Side-chain swaps in a minibinder against benzoylsuccinyl-CoA thiolase

The site on bacterial benzoylsuccinyl-CoA thiolase posed a mixed chemical problem. Its strands and proline-rich loop offered greasy surfaces, but backbone groups and a few charged side chains lay among them, and burying these without partners costs energy. The structures and binding effects described here were all computed, and none was measured.

Target sequence: MLAIDGWFLIEDGLTYLLGSRCGDCGTIAFPPRPSCGHPRCAGTIPAPVRLSRTGTLWSYTNACYPPPPPFAAAEPYRPVTLAAVELDGLVVLGQVRDLTVADLRVGMTLELTSGPLADGPLIWMWGAPR

Starting binder sequence: MTREEAKEEIKELLKEFIEYAKENGLTSSKDLAALAQRYFQYVFKIIKKISDGSQEQKYAIFQDAINEFFKEIKKLQ

Backbone model:
Amino acid sequence: MLAIDGWFLIEDGLTYLLGSRCGDCGTIAFPPRPSCGHPRCAGTIPAPVRLSRTGTLWSYTNACYPPPPPFAAAEPYRPVTLAAVELDGLVVLGQVRDLTVADLRVGMTLELTSGPLADGPLIWMWGAPR
Amino acid sequence: MTREEAKEEIKELLKEFIEYAKENGLTSSKDLAALAQRYFQYVFKIIKKISDGSQEQKYAIFQDAINEFFKEIKKLQ
Repeated sequence: MLAIDGWFLIEDGLTYLLGSRCGDCGTIAFPPRPSCGHPRCAGTIPAPVRLSRTGTLWSYTNACYPPPPPFAAAEPYRPVTLAAVELDGLVVLGQVRDLTVADLRVGMTLELTSGPLADGPLIWMWGAPR
Repeated sequence: MTREEAKEEIKELLKEFIEYAKENGLTSSKDLAALAQRYFQYVFKIIKKISDGSQEQKYAIFQDAINEFFKEIKKLQ
């Protein structure tokens, strides 16, 4: 059971983010967009694409305000560490899994995985490469 | 651009985000998160253009922006 349909999937035990690629300019978007929006594009419907499974840690933060559900669900809210991971020309935020803040070094490689939110549904997360 | 110029552009992006959400009646967490993710890409691109200050100062600007977006999302719900 996924916390949000259409943004990621799990296939053969591997987690993939789902995005879209504009057929005119090649811009990759996450989550998928129904149209490119770039002023020079002719309105070609973007095609689905699976994003890279690894990326480079660009930054991280404690979320002082709760991310919107389904990305944080604890009550009372406890701040979570969000990793901003650069991949495919995008920055994708996600909670870290099986890593503490002390383990994080900007520039390190993180691998996409998934894990349960406090109330049970799976969401994508960033972990150490296997 | 300078860090101060980037902060001003990010403030304008946040205003645009709020305006867009209100004009389109976006109140669900899924809709607001999708819009925010799009705007985070714009914020990231602005911060990469900053030419002054340290890398740590650029990270702080990004982190502050993320928290401001989350704060405003809560108000929109």

The 77-residue binder met the target through its second and third helices and served as the first lead. Each candidate carried two swaps in the binder and was compared with the current lead.

The first candidate made two swaps on helix 2, Gln41 to Leu and Lys48 to His. Gln41 had touched the target's Leu90 and Val91, hydrogen-bonding to the latter's backbone, while Lys48 had formed a salt bridge with its Glu86. Predicted affinity was about the same, and the lead stood. The binder adopted another pose, with Leu41 grazing the target's Thr61 and His48 its Pro66, so the result said little about the original polar contacts.

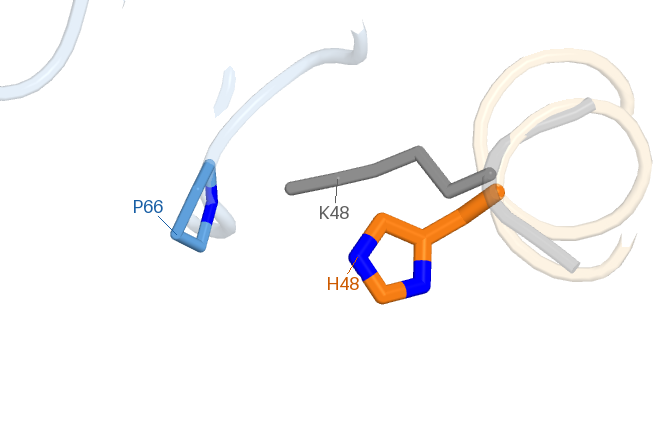
Lys48 to His near target Pro66, with the old binder laid onto the new pose, the old side chain gray, the new one orange and the target blue. Here and below, any dashes link polar atoms that lie close in one sampled model; the discussion ignores those that don't recur across predictions.

Arg38 to Gly and Phe44 to Gln came next. Arg38 had lain against the target's like-charged Arg33, and Phe44 against its Trp58, Glu86 and Val91. The modelled interface deteriorated, and the pair was dropped. In an altered pose, Gly38 had no lasting partner and Gln44 met the target's Tyr65. Losing an aromatic anchor may have been responsible, although glycine also tends to weaken helices.

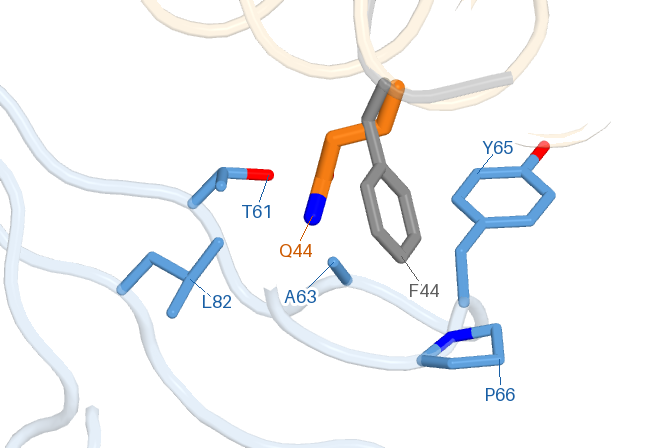
Phe44 to Gln near target Tyr65, Pro66 and Leu82, with the old binder laid onto the new pose.

Another candidate combined Arg38 to Gln, again beside the target's Arg33, with Phe62 to Val on helix 3, where the ring had rested on the target's Trp58 and Ala84. Predicted affinity was far lower, and the current lead remained. No reliable binding arrangement emerged, leaving no contacts from which to assign blame.

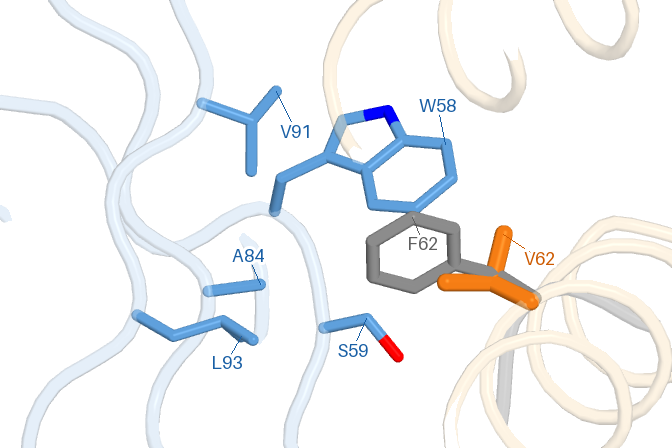
Phe62 to Val near target Trp58 and Ala84, with the variant laid onto the earlier pose.

Tyr59 to Ile was paired with Phe70 to Met. Tyr59 had covered the target's Trp58, Ser59 and Val106, and Phe70 its Ala63, Tyr65, Pro67, Pro68 and Leu82. The modelled interface was essentially unchanged, so neither swap was kept. Ile59 still reached the target's Trp58 and Ser59, while Met70 lay along Pro67, Pro68 and Pro69. Flexible, nonpolar methionine apparently suited the proline rings well enough.

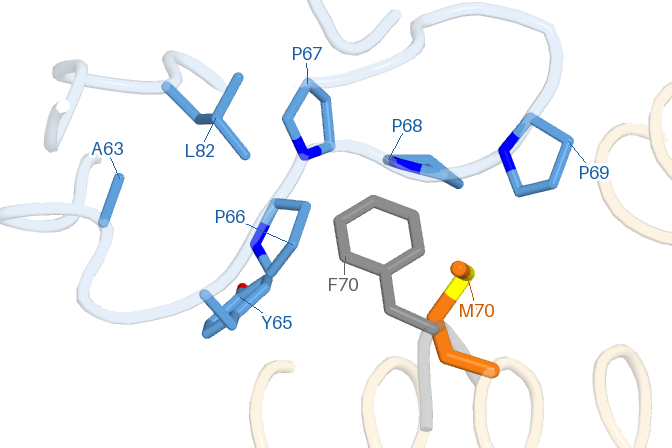
Phe70 to Met beside target Tyr65, Pro67, Pro68 and Pro69.

The same loop was faced by Phe70 to Trp and Ile73 to Trp. Phe70 had spanned the target's prolines, Tyr65, Ala63 and Leu82, and Ile73 had touched its Pro68. These swaps were expected to reduce affinity and were discarded. Both indoles met the loop, but Trp70 missed the target's Ala63 and Leu82, and binder Asn67 lost its hydrogen bond to the target's Cys64 backbone. The rings were perhaps too bulky together to seat closely.

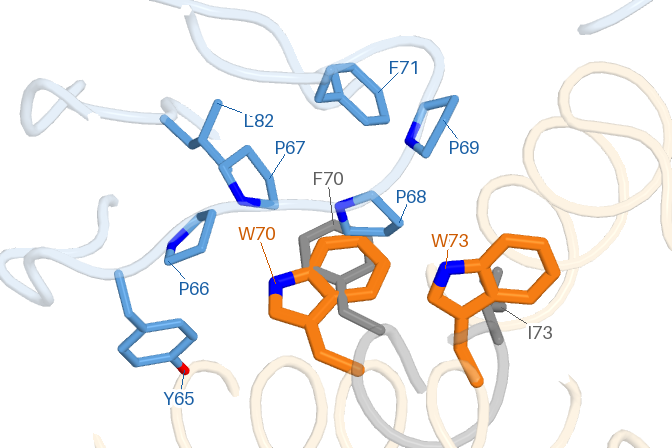
Phe70 to Trp and Ile73 to Trp beside target Tyr65, Pro67 and Pro68.

Tyr42 to Ser and Lys48 to Pro replaced a residue that had only brushed the target's Arg33 and the one paired with its Glu86. Predicted affinity hardly moved, and the lead was retained. Neither new residue held a target contact, and the pose shifted. Both Lys48 replacements had thus accompanied a new pose, hinting that the salt bridge helped position this binder.

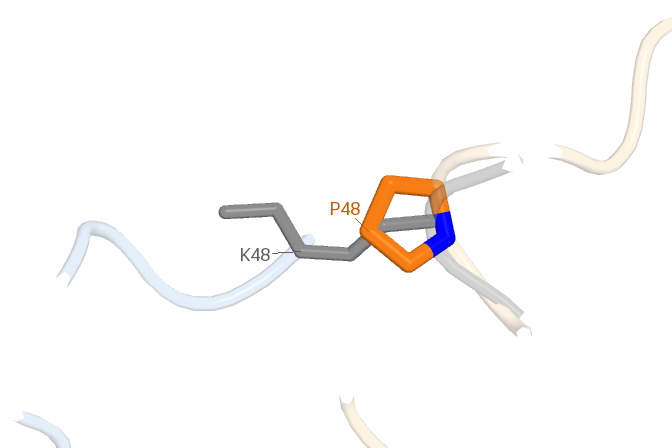
Lys48 to Pro, with the old binder laid onto the new pose and no target residue close enough to be drawn.

In the following candidate, Gln37 to Glu accompanied Tyr59 to His. Gln37 had touched the target's Phe30 and Pro31 and hydrogen-bonded to its Val91 backbone, while Tyr59 had lain on Trp58, Ser59 and Val106. The modelled interface improved, and this became the current lead. Glu37 gave up that bond but added contact with the target's Trp7. His59 stayed against the target's Ser59 and Val106 and hydrogen-bonded to Ser59 and the Trp58 backbone. A compact polar ring plausibly suited this strand, though the two swaps could not be credited separately.

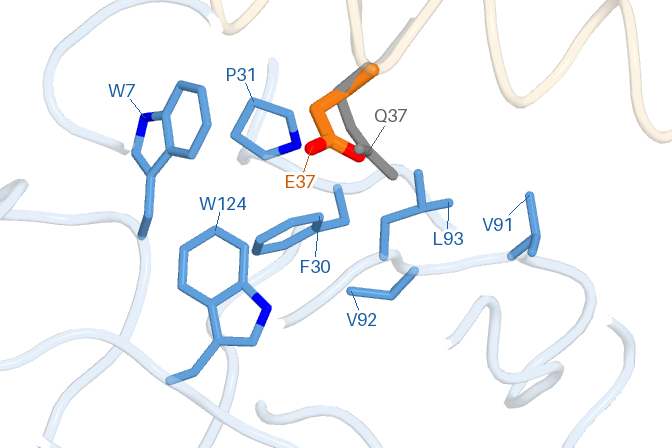
Gln37 to Glu among target Trp7, Phe30, Pro31 and Val91.

Phe44 to Tyr and Phe62 to Lys followed. Phe44 had contacted the target's Trp58, Glu86 and Val91, and Phe62, in this lead, its Trp58, Ser59, Ala84 and Leu93. Predicted affinity was higher, and both swaps were carried forward. Tyr44 preserved the ring's contacts and added a hydrogen bond to the target's Glu86. Lys62 lay along the target's Trp58 and Ser59 and bonded to the Trp58 backbone, while binder Glu37 gained a bond to the target's Leu93 backbone. Satisfying polar groups while retaining packing was a likely reason.

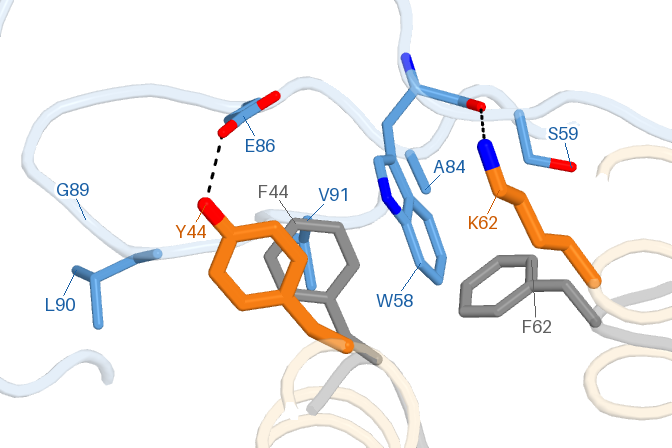
Phe44 to Tyr and Phe62 to Lys near target Trp58, Ser59, Glu86 and Val91.

Tyr44 to Phe then removed the hydroxyl bonded to the target's Glu86, alongside Ala60 to Glu at a position with no regular partner. No appreciable change in affinity was predicted, and the lead stood. Phe44 kept the ring's packing, and Glu60 made no lasting contact. The hydroxyl therefore seemed less important than the ring.

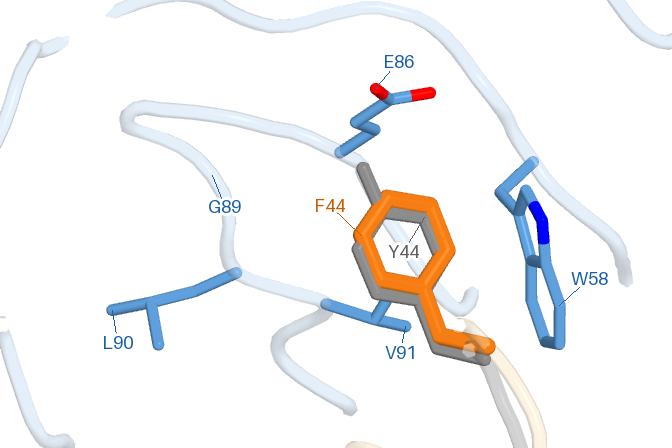
Tyr44 to Phe beside target Trp58, Glu86 and Val91.

Ile66 to Ala and Lys71 to Val shortened helix 3 side chains that had touched the target's Thr61 and Tyr65, respectively. The modelled interface deteriorated, and the candidate was set aside. Val71 still met the target's Tyr65, but Ala66 scarcely reached Thr61, and binder His59 and Asn67 lost hydrogen bonds to the target's Ser59 and Cys64 backbone. Reduced bulk may have loosened the helix's seating.

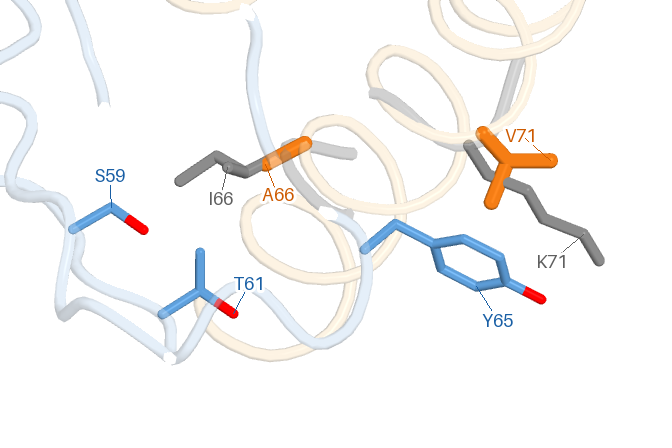
Ile66 to Ala and Lys71 to Val near target Thr61 and Tyr65.

Lys30 to Glu was tried with Gln63 to Arg. Lys30 had rested on the target's Ile4 and Trp7, while Gln63 had touched its Thr61 and hydrogen-bonded to its Tyr60 backbone. The pair was expected to enhance affinity and gave the new current lead. Glu30 kept the same neighbors. Arg63 remained on the target's Thr61 and bonded through its own backbone to Ser59, and binder Asn67 came against Thr61 too. A closer fit along this strand may have helped, but the contacts revealed no role for the charge reversal at position 30.

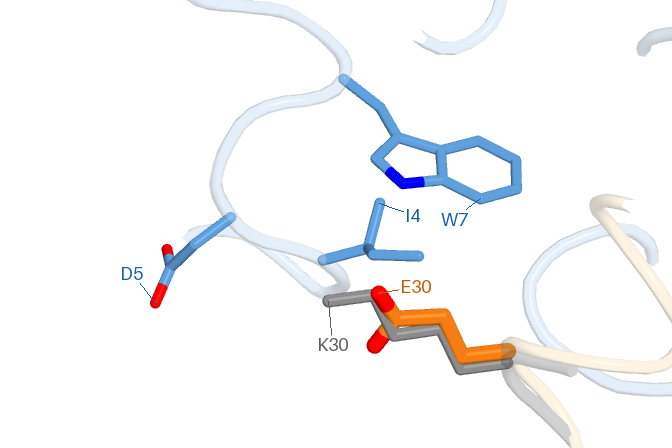
Lys30 to Glu near target Ile4, Asp5 and Trp7.

Gln41 to Asn and Lys74 to Ala came together. Gln41 had met the target's Leu90 and bonded to its Val91 backbone, and Lys74 had touched its Pro66. Predicted affinity stayed level, leaving the lead in place. Asn41 reproduced both interactions, whereas Ala74 fell out of contact. The shorter amide apparently sufficed, and the Pro66 contact seemed dispensable.

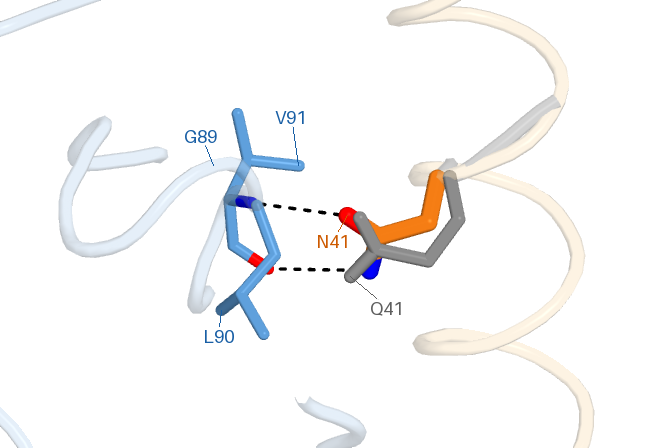
Gln41 to Asn beside target Leu90 and Val91.

Gln55 to His, at a position against the target's Val106, was combined with Ile66 to Ala, over its Thr61. Predicted affinity was lower, and neither was adopted. His55 retained its partner, but Ala66 again only skimmed the target's Thr61, and binder His59 and Arg63 lost their bonds to the target's Ser59. The repeated pattern suggested that Ile66 supported this polar network, although it was never swapped alone.

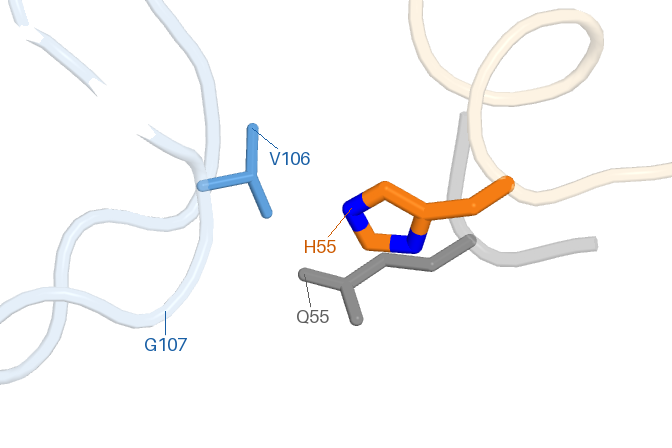
Gln55 to His near target Val106 and Gly107.

Ala33 to Ile was joined by Tyr44 to Phe. Ala33 had sat against the target's Trp7 and Phe71, while Tyr44 had touched its Trp58, Gly89 and Val91 and bonded to Glu86. The modelled interface worsened, so the current lead held. Ile33 met the same rings, and Phe44 lost the bond and the Gly89 contact. Because Phe44 had been tolerated earlier, branched isoleucine in a snug space was the likelier cause, though the background had changed.

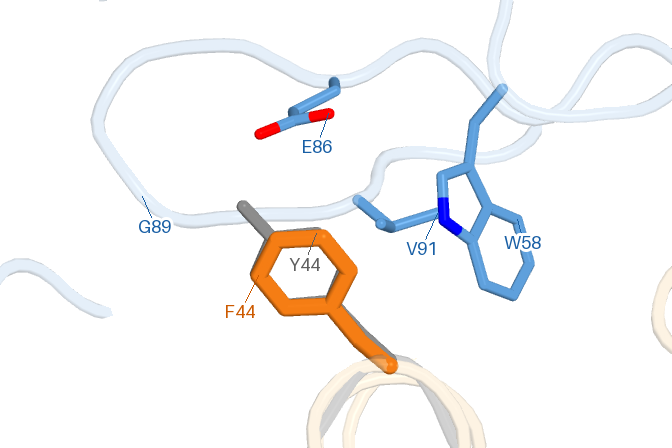
Tyr44 to Phe near target Trp58, Glu86, Gly89 and Val91.

Phe40 to Leu and Lys62 to Ser altered a ring lying on the target's Leu93 and a chain that had touched its Trp58 and Ser59 and bonded to the Trp58 backbone. Affinity was expected to remain similar, and the lead was unchanged. Ser62 only packed against the target's Trp58, but Leu40 reached Trp58 and Val91 as well as Leu93. This broader nonpolar contact may have offset the lost bond.

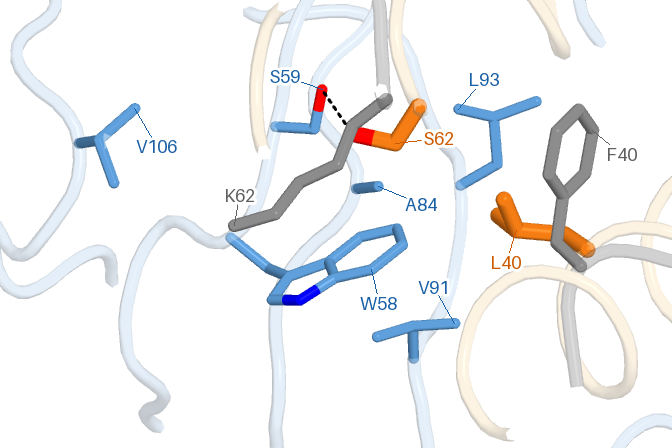
Lys62 to Ser and Phe40 to Leu near target Trp58, Val91 and Leu93.

Ala36 to Asn and Arg38 to Gln changed helix 2 residues that had faced the target's Phe71 and Arg33, respectively. Predicted affinity fell sharply, and both were rejected. Asn36 met the target's Pro68 instead, Gln38 had no stable partner, and binder Leu32, Ala33 and Glu37 lost their respective contacts with the target's Pro68, Phe71 and Leu93 backbone. A larger polar group probably disturbed this nonpolar patch. However, every candidate lacking Arg38 had fared worse despite removing a like-charge pairing, which the contacts did not explain.

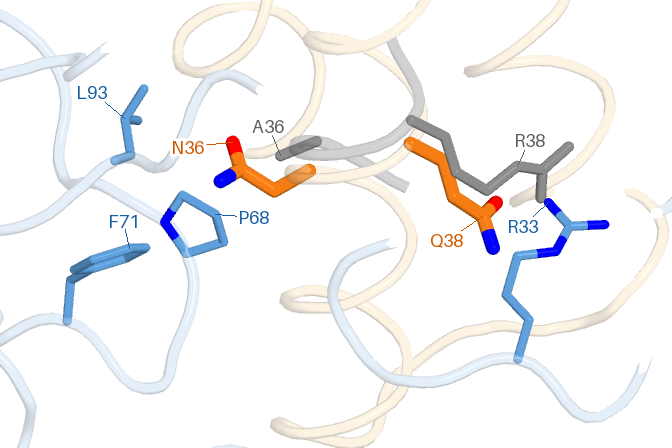
Ala36 to Asn and Arg38 to Gln near target Arg33, Pro68 and Phe71.

Lys62 to Leu and Lys71 to Glu replaced the lysines bonded to the target's Trp58 backbone and resting on its Tyr65. The modelled interface deteriorated greatly, and the lead was kept. Leu62 touched the target's Trp58 without the bond, Glu71 stayed on Tyr65, and binder Glu37 lost its bond to the target's Leu93 backbone. Since Ser62 had also lacked the Trp58 bond, its loss alone seemed insufficient. Leucine's shape or the added negative charge may have contributed.

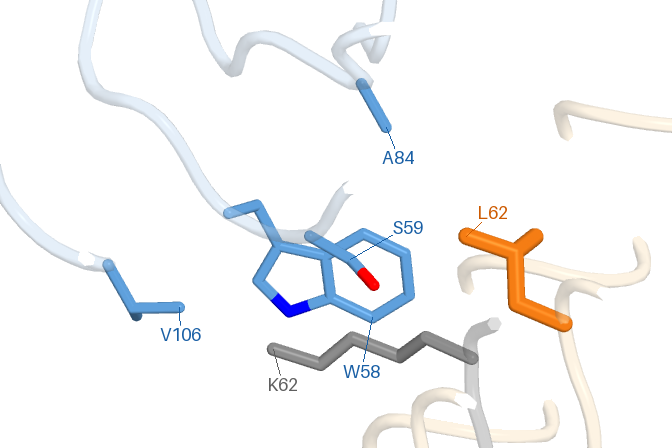
Lys62 to Leu near target Trp58 and Ser59.

Gln55 to Trp was combined with His59 to Leu. Both old residues had touched the target's Val106, and His59 had also contacted its Tyr60 and hydrogen-bonded to its Ser59. The swaps were expected to reduce affinity substantially and were not retained. Each new side chain met only the target's Val106, and binder Arg63 left the target's Thr61. Losing histidine's polar fit plausibly mattered, but Ile59 had matched the starting tyrosine, so the bulk of Trp55 may have shared responsibility.

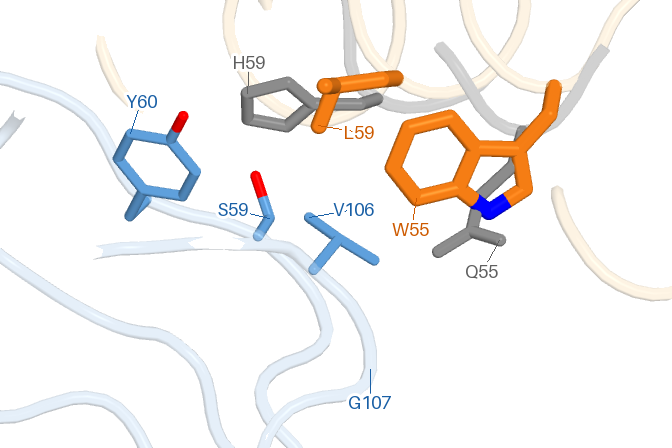
His59 to Leu and Gln55 to Trp near target Ser59, Tyr60 and Val106.

The best design overall was the lead carrying Lys30 to Glu, Gln37 to Glu, Phe44 to Tyr, Tyr59 to His, Phe62 to Lys and Gln63 to Arg. Its predicted affinity was far higher than the starting binder's, and its interface was modelled with confidence.

Final binder sequence: MTREEAKEEIKELLKEFIEYAKENGLTSSEDLAALAERYFQYVYKIIKKISDGSQEQKHAIKRDAINEFFKEIKKLQ

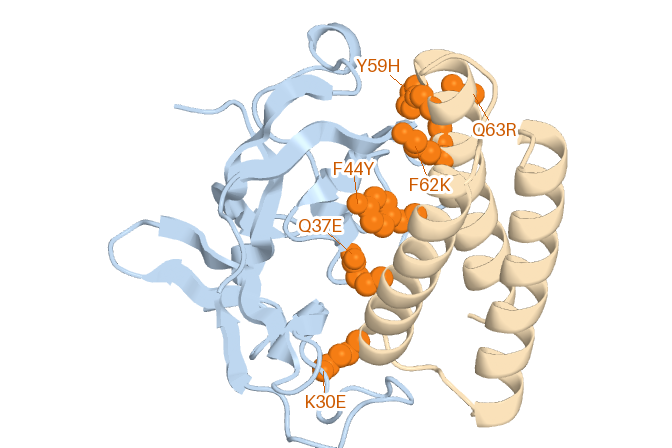
The final complex, with the target pale blue, the binder pale orange and the side chains differing from the start as orange spheres.

The predictions favored nonpolar packing bordered by polar groups matched to the target's strands. On binder helix 2, this meant small residues at 33 and 36 against the target's Phe71, Phe or Leu at 40 over its Leu93, and an aromatic ring at 44 against its Trp58 and Val91. Glu37 and an amide at 41 bonded to the target's backbone, and Glu30 lay on its Ile4 and Trp7. On helix 3, the favored binder residues were His59, Lys62 and Arg63 along the target's Trp58 to Thr61, Ile66 over its Thr61, and Phe or Met at 70 against its prolines. Because swaps came in pairs, individual assignments remained inferences. The predictions argued against enlarging binder positions 33 and 36, trimming Ile66, replacing Arg38, placing paired tryptophans on the proline loop, or putting leucine at 59 or 62 in the combinations tried.